# Fitting a minibinder to a Streptomyces NERD domain protein

A site that mixes exposed backbone, hydrophobic side chains and charged groups poses a problem of chemical matching. A binder must cover the oily surface while supplying partners for any polar groups it shields from water. Here the site belongs to a NERD domain-containing protein from Streptomyces, and the binder is a 72-residue miniprotein.

Target sequence, possibly a single domain of the protein: MFAINTKTHRGASVWVGDTMAKINGGQPYPYAAASKAEADYVRVVLGRYCDFTVPVEPALVFVGVASLHRAATQYTVRVYQEREVAALGPLTGKLTLEQVEQVYAVARHRRAWLRT

Starting binder: LRRSRSGRPPTDVGVFALRGGPDPPDRLPDFVIVIDSDGEIVDRAFDPERVRAVAERILPRLAEAFRRAARR

In silico complex, binder last:
């Protein structure tokens, strides 16, 4: 299962490290850290209701950017441009049909996400 | 989930919490989707308007990638 976070920066040059990203050499944004935190949250929500540990993989996708420089050293978040998202294909097939059905039966409801 | 048209075992899942635009503090994903081995998309959109254009660019590529992976 994937938690995909998208960031649109048309024509930008993007540098991304382990936690932070810079858009056109500007101020840093915590895009990688936020993507990881989102995947952790998805895992917590699904873990309340599923009878197995759901493998939730964070993916950060930059949309419309001119370039992407990856300076990460820990590789805790997969970082892609939109044209590269096909790289997720080989990472699929980790769940059985029954596991898929459990995950979707939980994840499709607003109540699952809005519980504190 | 629907059975694959090819009759293959249904084993592929891309369940996604798509989030577009600025990261608000809200914890609700914009989409949850399932993509089967035929690339068929079953979805639940919570706020599709926020990410509609981005989702339309990304989802076809994911569906094709998952379909290709299921053929291995």
């Amino acid at each position: 299962m994937f938690a995909i976070n998208t960031k649109t920066h048309r024509g930008a040059s993007v540098w991304v490290g382990d936690t932070m990203a810079k858009i056109n050499g500007g101020q840093p944004y915590p895009y990688a850290a936020a993507s990881k935190a989102e995947a952790d949250y998805v895992r917590v929500v699904l873990g309340r209701y599923c009878d197995f540990t759901v493998p939730v993989e964070p993916a950060l996708v930059f949309v419309g950017v001119a370039s992407l420089h990856r300076a990460a050293t820990q590789y805790t978040v997969r970082v892609y441009q939109e044209r590269e998202v096909a790289a997720l294909g080989p990472l699929t097939g980790k769940l059985t049909l029954e596991q898929v059905e459990q995950v979707y039966a939980v994840a499709r409801h607003r109540r699952a996400w809005l519980r504190t | 989930l629907r059975r694959s048209r090819s009759g293959r075992p249904p084993t592929d899942v891309g369940v996604f919490a798509l989030r577009g635009g600025p990261d608000p503090p809200d914890r609700l994903p914009d989409f949850v989707i399932v993509i089967d081995s035929d690339g068929e998309i079953v979805d639940r959109a919570f706020d599709p308007e926020r990410v509609r254009a981005v989702a339309e660019r990304i989802l076809p590529r994911l569906a094709e990638a998952f379909r290709r992976a299921a053929r291995r």

All structures and binding outcomes here are computed predictions, not experimental measurements. Each design mutates the baseline, meaning the best binder so far, and is compared with it.

## 1. I58L

Binder Ile58 sits in the helix, against target Val63. The I58L variant is expected to bind more weakly than the baseline.

No reliable bound structure emerges. Leucine has the same volume but branches farther from the backbone, so shape may matter here. Isoleucine stays.

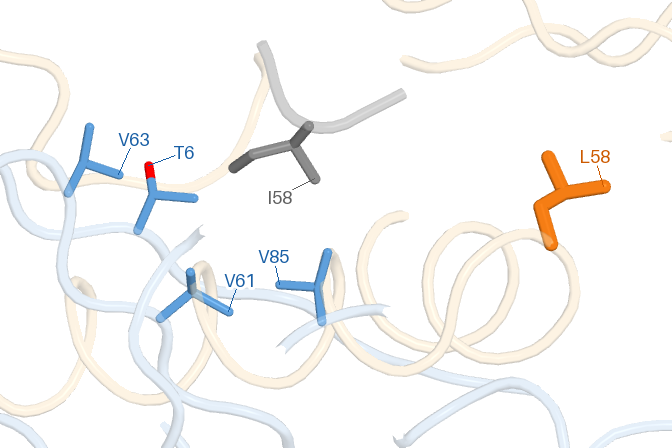
I58L overlaid on the earlier pose, with the old side chain gray, the new one orange, and target Thr6, Val61, Val63 and Val85 blue. The close-ups each come from a single predicted structure, whose polar contacts are dashed; the text follows the consensus of the predictions, so the two can differ.

## 2. R44Y and F66Y

Binder Arg44, in the third strand, lies against target Tyr104 and Arg108, while helical Phe66 covers target Phe2, Leu88, Gly89 and Thr92. In predicted binding, the R44Y/F66Y variant falls far short of the baseline.

Its placement is uncertain. Either the lost charge or a hydroxyl added to a largely nonpolar contact could be responsible, and neither mutation is kept.

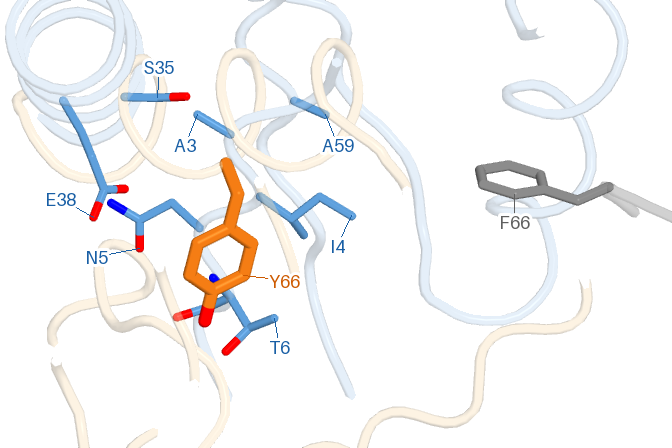
F66Y overlaid on the earlier pose, with target residues including Ala3, Ile4, Asn5 and Glu38.

## 3. F16S and F46Q

Binder Phe16, in the first strand, touches target Ile4. The binder's loop residue Phe46 meets target Arg108, His109, Arg110 and Trp113. For F16S with F46Q, the computed verdict is a loss.

The new contacts cannot be assigned. Trading aromatic rings for smaller polar groups probably sacrifices packing, and both phenylalanines remain.

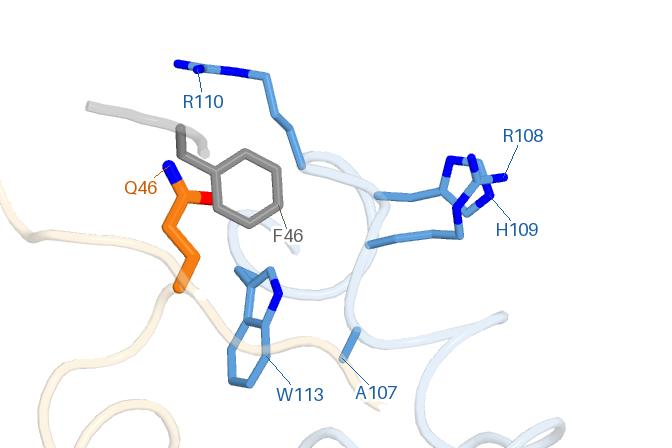
F46Q overlaid on the earlier pose, with target Arg108, His109, Arg110 and Trp113.

## 4. R44K

R44K keeps the positive charge of the binder residue lying against target Tyr104 and Arg108. When binding is modelled, the result is a large loss relative to the baseline.

No dependable pose shows why. Charge alone appears insufficient, and arginine's flat guanidinium group may offer something that neither lysine nor tyrosine does. Arginine is retained.

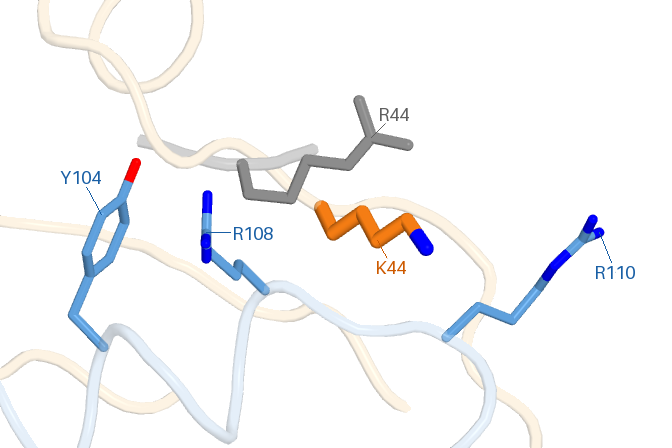
R44K with target Tyr104, Arg108 and Arg110.

## 5. V42I

Binder Val42, in the third strand, touches target Tyr104. The V42I variant is predicted to bind much more weakly than the baseline.

The extra carbon might cause crowding, although the complex is too uncertain to confirm this. The mutation is dropped.

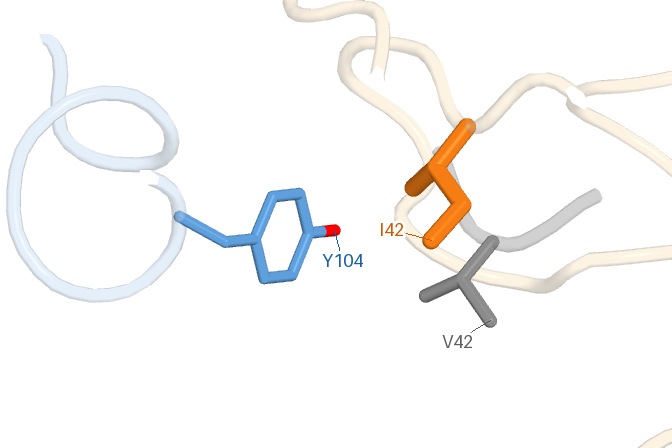
V42I overlaid on the earlier pose, with target Tyr104.

## 6. R72L

The binder's terminal Arg72 only grazes target Pro90 and Thr92. The R72L variant's modelled binding underperforms the baseline by a wide margin.

The variant cannot be placed reliably, and such marginal contacts do not explain so large an effect. The baseline stands.

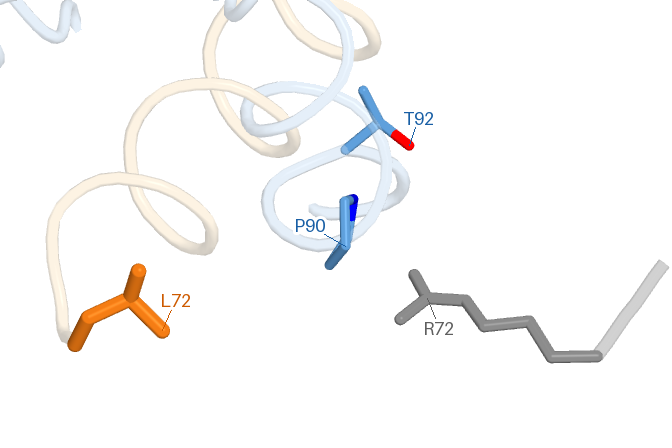
R72L overlaid on the earlier pose, with target Pro90 and Thr92.

## 7. F16Y and L62Y

Binder Phe16 contacts target Ile4, and binder Leu62, in the helix, contacts target Val85. With F16Y and L62Y together, the predicted verdict is a heavy loss.

The bound arrangement is unresolved. Both mutations add bulk and a hydroxyl beside aliphatic side chains, plausibly a poor match, and both are discarded.

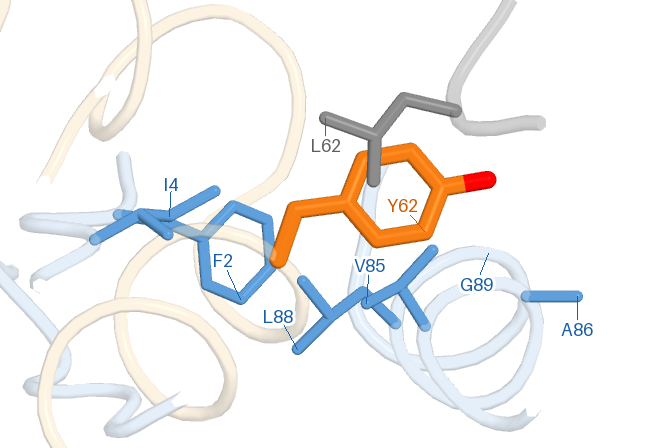
L62Y overlaid on the earlier pose, with target Phe2, Ile4, Val85 and Leu88.

## 8. V15K

Binder Val15, in the first strand, rests on target Met1 and shares a backbone hydrogen bond with target Phe2. Modelling the binding of V15K gives a large loss relative to the baseline.

No trustworthy pose results. Valine favors extended strands, so a flexible, charged lysine may disturb both pairing and packing. Valine stays.

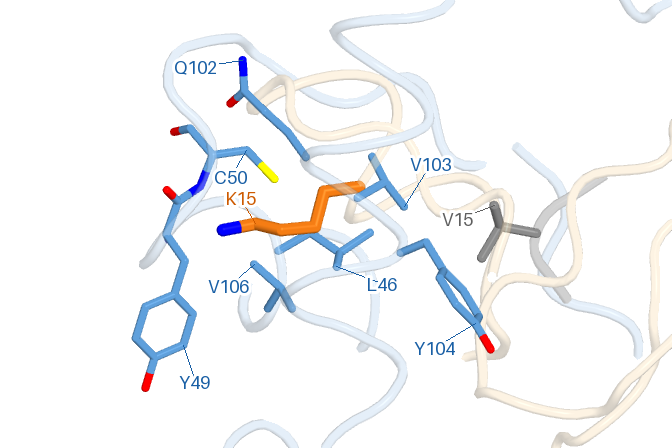
V15K overlaid on the earlier pose, with target residues including Leu46, Tyr49, Val103 and Tyr104.

## 9. V32L

Binder Val32, in the second strand, fits against target Tyr104 and Ala107. The V32L variant is expected to show far weaker binding than the baseline.

Its contacts are uncertain, but leucine may reach too far for the space beside this target helix. The starting binder remains the baseline.

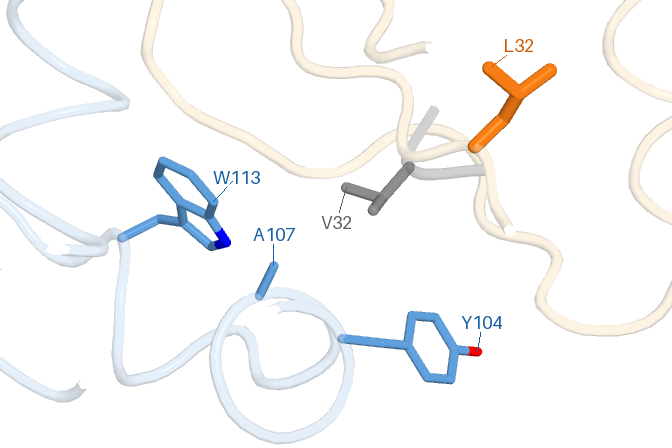
V32L with target Tyr104, Ala107 and Trp113.

## 10. V54P

Binder Val54, early in the helix, touches target Thr6. In predicted binding, the V54P variant outperforms the baseline.

Proline keeps that contact. Farther along the helix, binder Ile58 gains target Val85, and binder Leu62 takes over from Phe66 against target Leu88. Proline restricts the backbone and is tolerated better near a helix's beginning than in its middle, so it may settle this helix into a better position. V54P is carried forward.

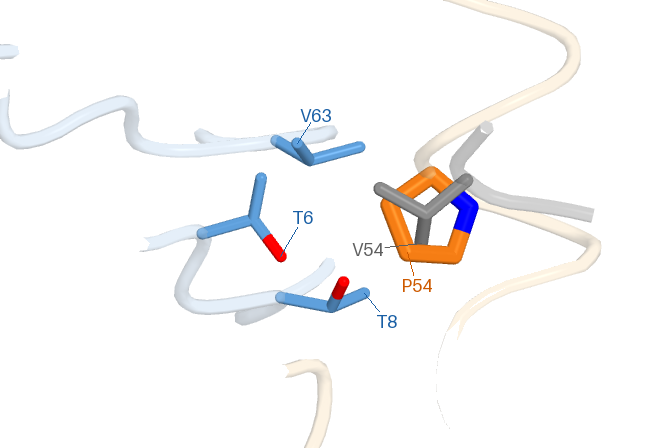
V54P with target Thr6, Thr8 and Val63.

## 11. F16Y and R61Y

Binder Phe16 rests on target Ile4, and the binder's helical Arg61 on target Arg83 and Val85. For F16Y with R61Y, the modelled verdict is a loss.

Both tyrosines keep those partners, and binder Tyr61 adds target Glu82. Elsewhere, some contacts form while others disappear, including that of binder Val34 with target Val100. This mixed picture identifies no single cause. Neither mutation is kept.

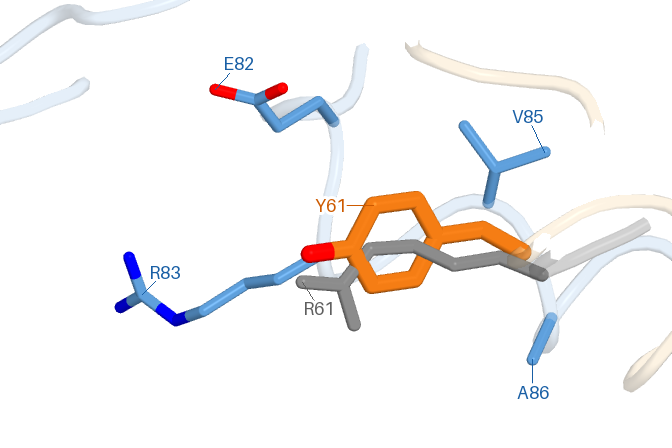
R61Y with target Glu82, Arg83, Val85 and Ala86.

## 12. F46Y and L62I

Binder Phe46 nestles among target Arg108, His109, Arg110 and Trp113, while binder Leu62 spans target Val85 and Leu88. When binding is computed for F46Y with L62I, the result is a loss relative to the baseline.

The tyrosine makes no lasting target contact, and the isoleucine reaches only target Val85. Binder Arg19 also loses a salt bridge to target Glu38. The cost of burying a hydroxyl, the altered branching or both may loosen the packing. The baseline is unchanged.

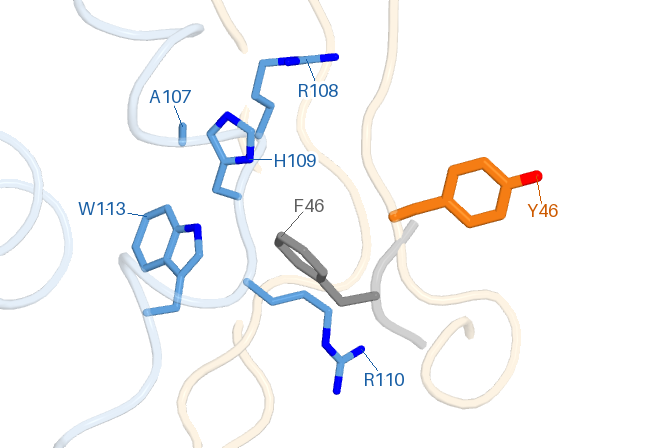
F46Y with target Arg108, His109, Arg110 and Trp113.

## 13. D12V, G14A and L18D

In the binder's first strand, Asp12 touches target Thr92 and Gly14 just brushes target Phe2. In the following loop, Leu18 meets target Ile4 through packing and a backbone hydrogen bond. The D12V/G14A/L18D variant is predicted to bind more strongly than the baseline.

Binder Val12 now packs against target Met1, Val103 and Tyr104. Backbone hydrogen bonds join it to target Phe2, binder Ala14 to target Phe2 and Ile4, and binder Asp18 to target Thr6. The aspartate also hydrogen-bonds to target Thr8. Meanwhile, binder Val15 and Phe16 stop packing on target Met1 and Ile4, respectively.

The strand appears to have shifted register, placing valine in a hydrophobic patch and aspartate among polar groups. No single mutation can be credited, and all three enter the baseline.

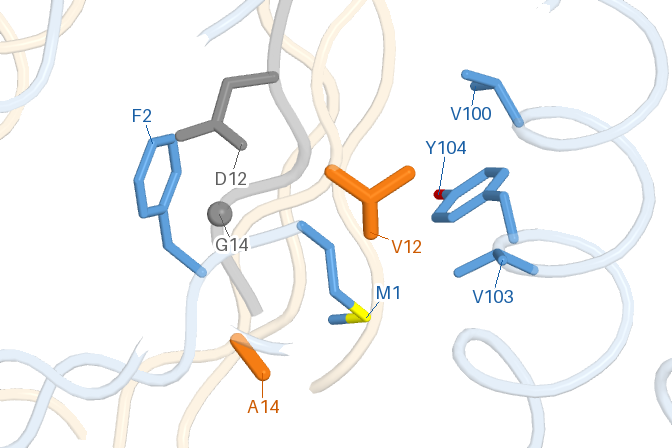
D12V and G14A, with the old binder overlaid on the new pose, beside target Met1, Phe2, Val100, Val103 and Tyr104.

## 14. V12Y and D26F

Binder Val12 occupies the patch formed by target Met1, Val103 and Tyr104, while the binder's loop residue Asp26 scarcely reaches target Tyr41. The V12Y/D26F variant's computed binding greatly underperforms the baseline.

Tyrosine keeps valine's partners, and phenylalanine packs against target Tyr41, but binder Arg8 loses its hydrogen bonding to target Thr92. The larger rings may be accommodated at the expense of other interactions. Both mutations are dropped.

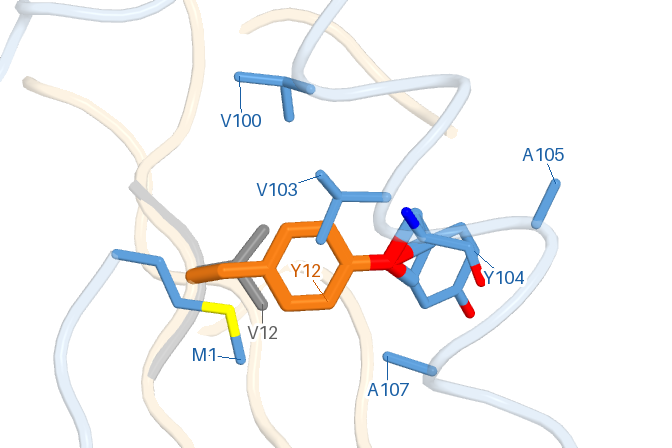
V12Y with target Met1, Val100, Val103 and Tyr104.

## 15. L28E and V51A

Binder Leu28, in a loop, lies on target Arg110 and Trp113. Binder Val51, in the helix, has no persistent target contact. For L28E with V51A, the predicted verdict is a gain.

Glutamate forms a salt bridge with target Arg110 while still packing on target Trp113, and the alanine has no stable target partner either. A carboxylate on a short hydrocarbon stem suits this cationic and aromatic pair, which probably explains the gain, though V51A could contribute indirectly. Both are carried forward.

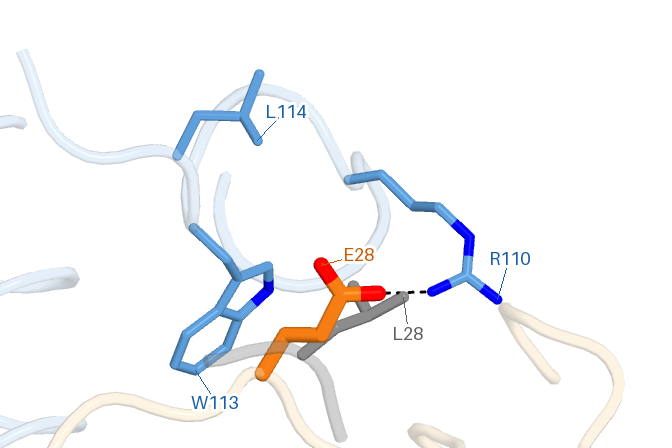
L28E with target Arg110, Trp113 and Leu114.

## 16. A45N

Binder Ala45, in the third strand, touches target Arg108. Examining the modelled binding of A45N reveals a loss relative to the baseline.

Asparagine keeps that contact and hydrogen-bonds to target Tyr104, but the backbone of binder Arg44 loses its own bond to that tyrosine. Merely exchanging hydrogen bonds may not repay the cost of stripping water from an amide. Alanine stays.

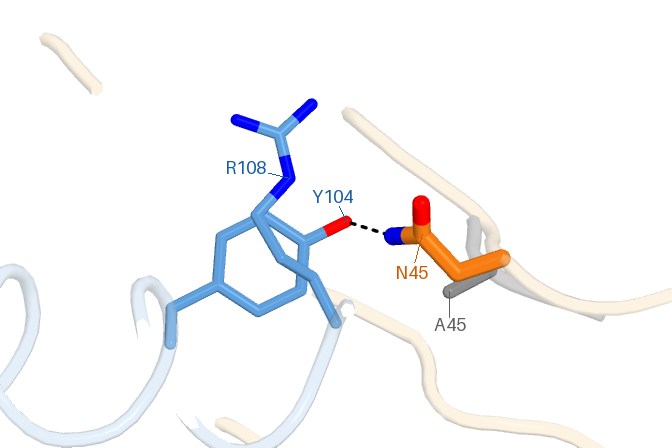
A45N with target Tyr104 and Arg108.

## 17. A14Y, A17W and D23L

Binder Ala14 pairs with the backbone of target Phe2 and Ile4, and binder Ala17 skims target Thr6. The binder's loop residue Asp23 hydrogen-bonds to target Asn5 and forms a salt bridge with target Lys7, although it lies near the like charge of target Glu38. The A14Y/A17W/D23L variant is expected to bind far more weakly than the baseline.

Tyrosine preserves the pairing and adds packing on target Met1, Val42, Ala107 and Trp113. Tryptophan hardly engages the target, however, and leucine holds none of aspartate's contacts. Lost polar interactions or crowding by the tyrosine could outweigh the added packing. None of the mutations is kept.

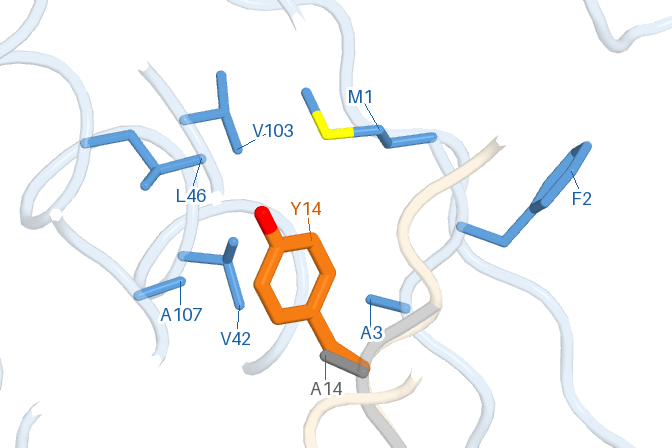
A14Y with target Met1, Phe2, Val42 and Ala107.

## 18. I58N

Binder Ile58 now rests on target Ile4 and Thr6. In predicted binding, the I58N variant falls far below the baseline.

Asparagine touches target Val63 instead, and neighboring binder Ala55 and Arg57 lose their packing on target Thr6 and Val63, respectively. Together with I58L, this suggests that both the hydrophobicity and the shape of isoleucine matter. The mutation is rejected.

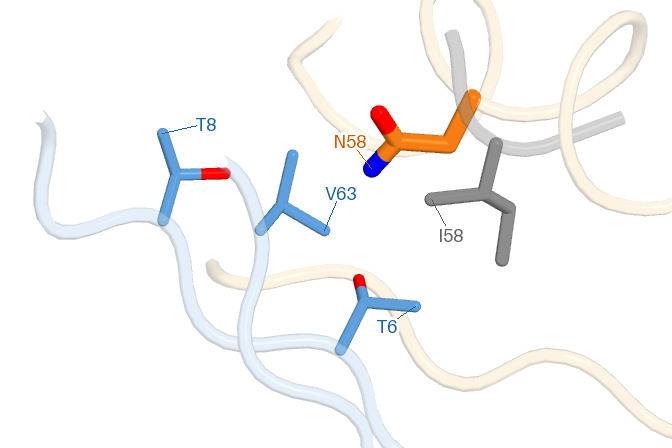
I58N, with the old binder overlaid on the new pose, beside target Thr6, Thr8 and Val63.

## What the target asks of a binder

The best binder is design 15, which carries D12V, G14A, L18D, L28E, V51A and V54P. Its predicted binding is far better than that of the starting protein.

Final sequence: LRRSRSGRPPTVVAVFADRGGPDPPDREPDFVIVIDSDGEIVDRAFDPERARAPAERILPRLAEAFRRAARR

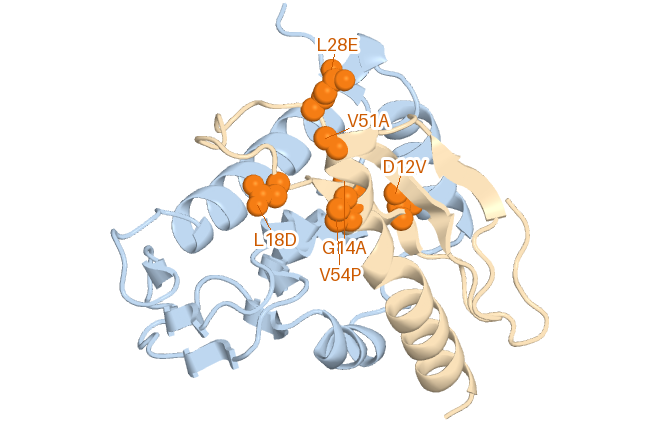
The whole final complex, with the target pale blue, the binder pale orange, and side chains that differ from the start as orange spheres.

The predictions favor a binder strand that pairs with the target backbone from Phe2 to Thr6. Along it, they favor compact Val12 and Ala14 with polar Asp18, a combination tested only as a set. In the adjoining binder loop, acidic side chains complement target cations: Asp23 faces target Lys7, and Glu28 faces target Arg110.

Close packing flanks this strand. On one side, the predictions favor small binder residues at Val32, Val42 and Ala45, along with Arg44, near target Tyr104 and Arg108. Binder Phe46 supplies a nonpolar ring beside target Trp113. On the other side, they favor a binder helix with Pro54 near its start and hydrophobic Ile58, Leu62 and Phe66 covering target Phe2, Ile4, Val85 and Leu88. Support for binder positions 23, 28, 46, 62 and 66 comes only from combined mutations.

The predictions discourage adding bulk simply to make more contacts, since every design that introduces tyrosine fares worse, though always with other mutations present. They also discourage polar replacements in the hydrophobic packing, and the assumption that similar side chains, such as leucine and isoleucine or lysine and arginine, are interchangeable.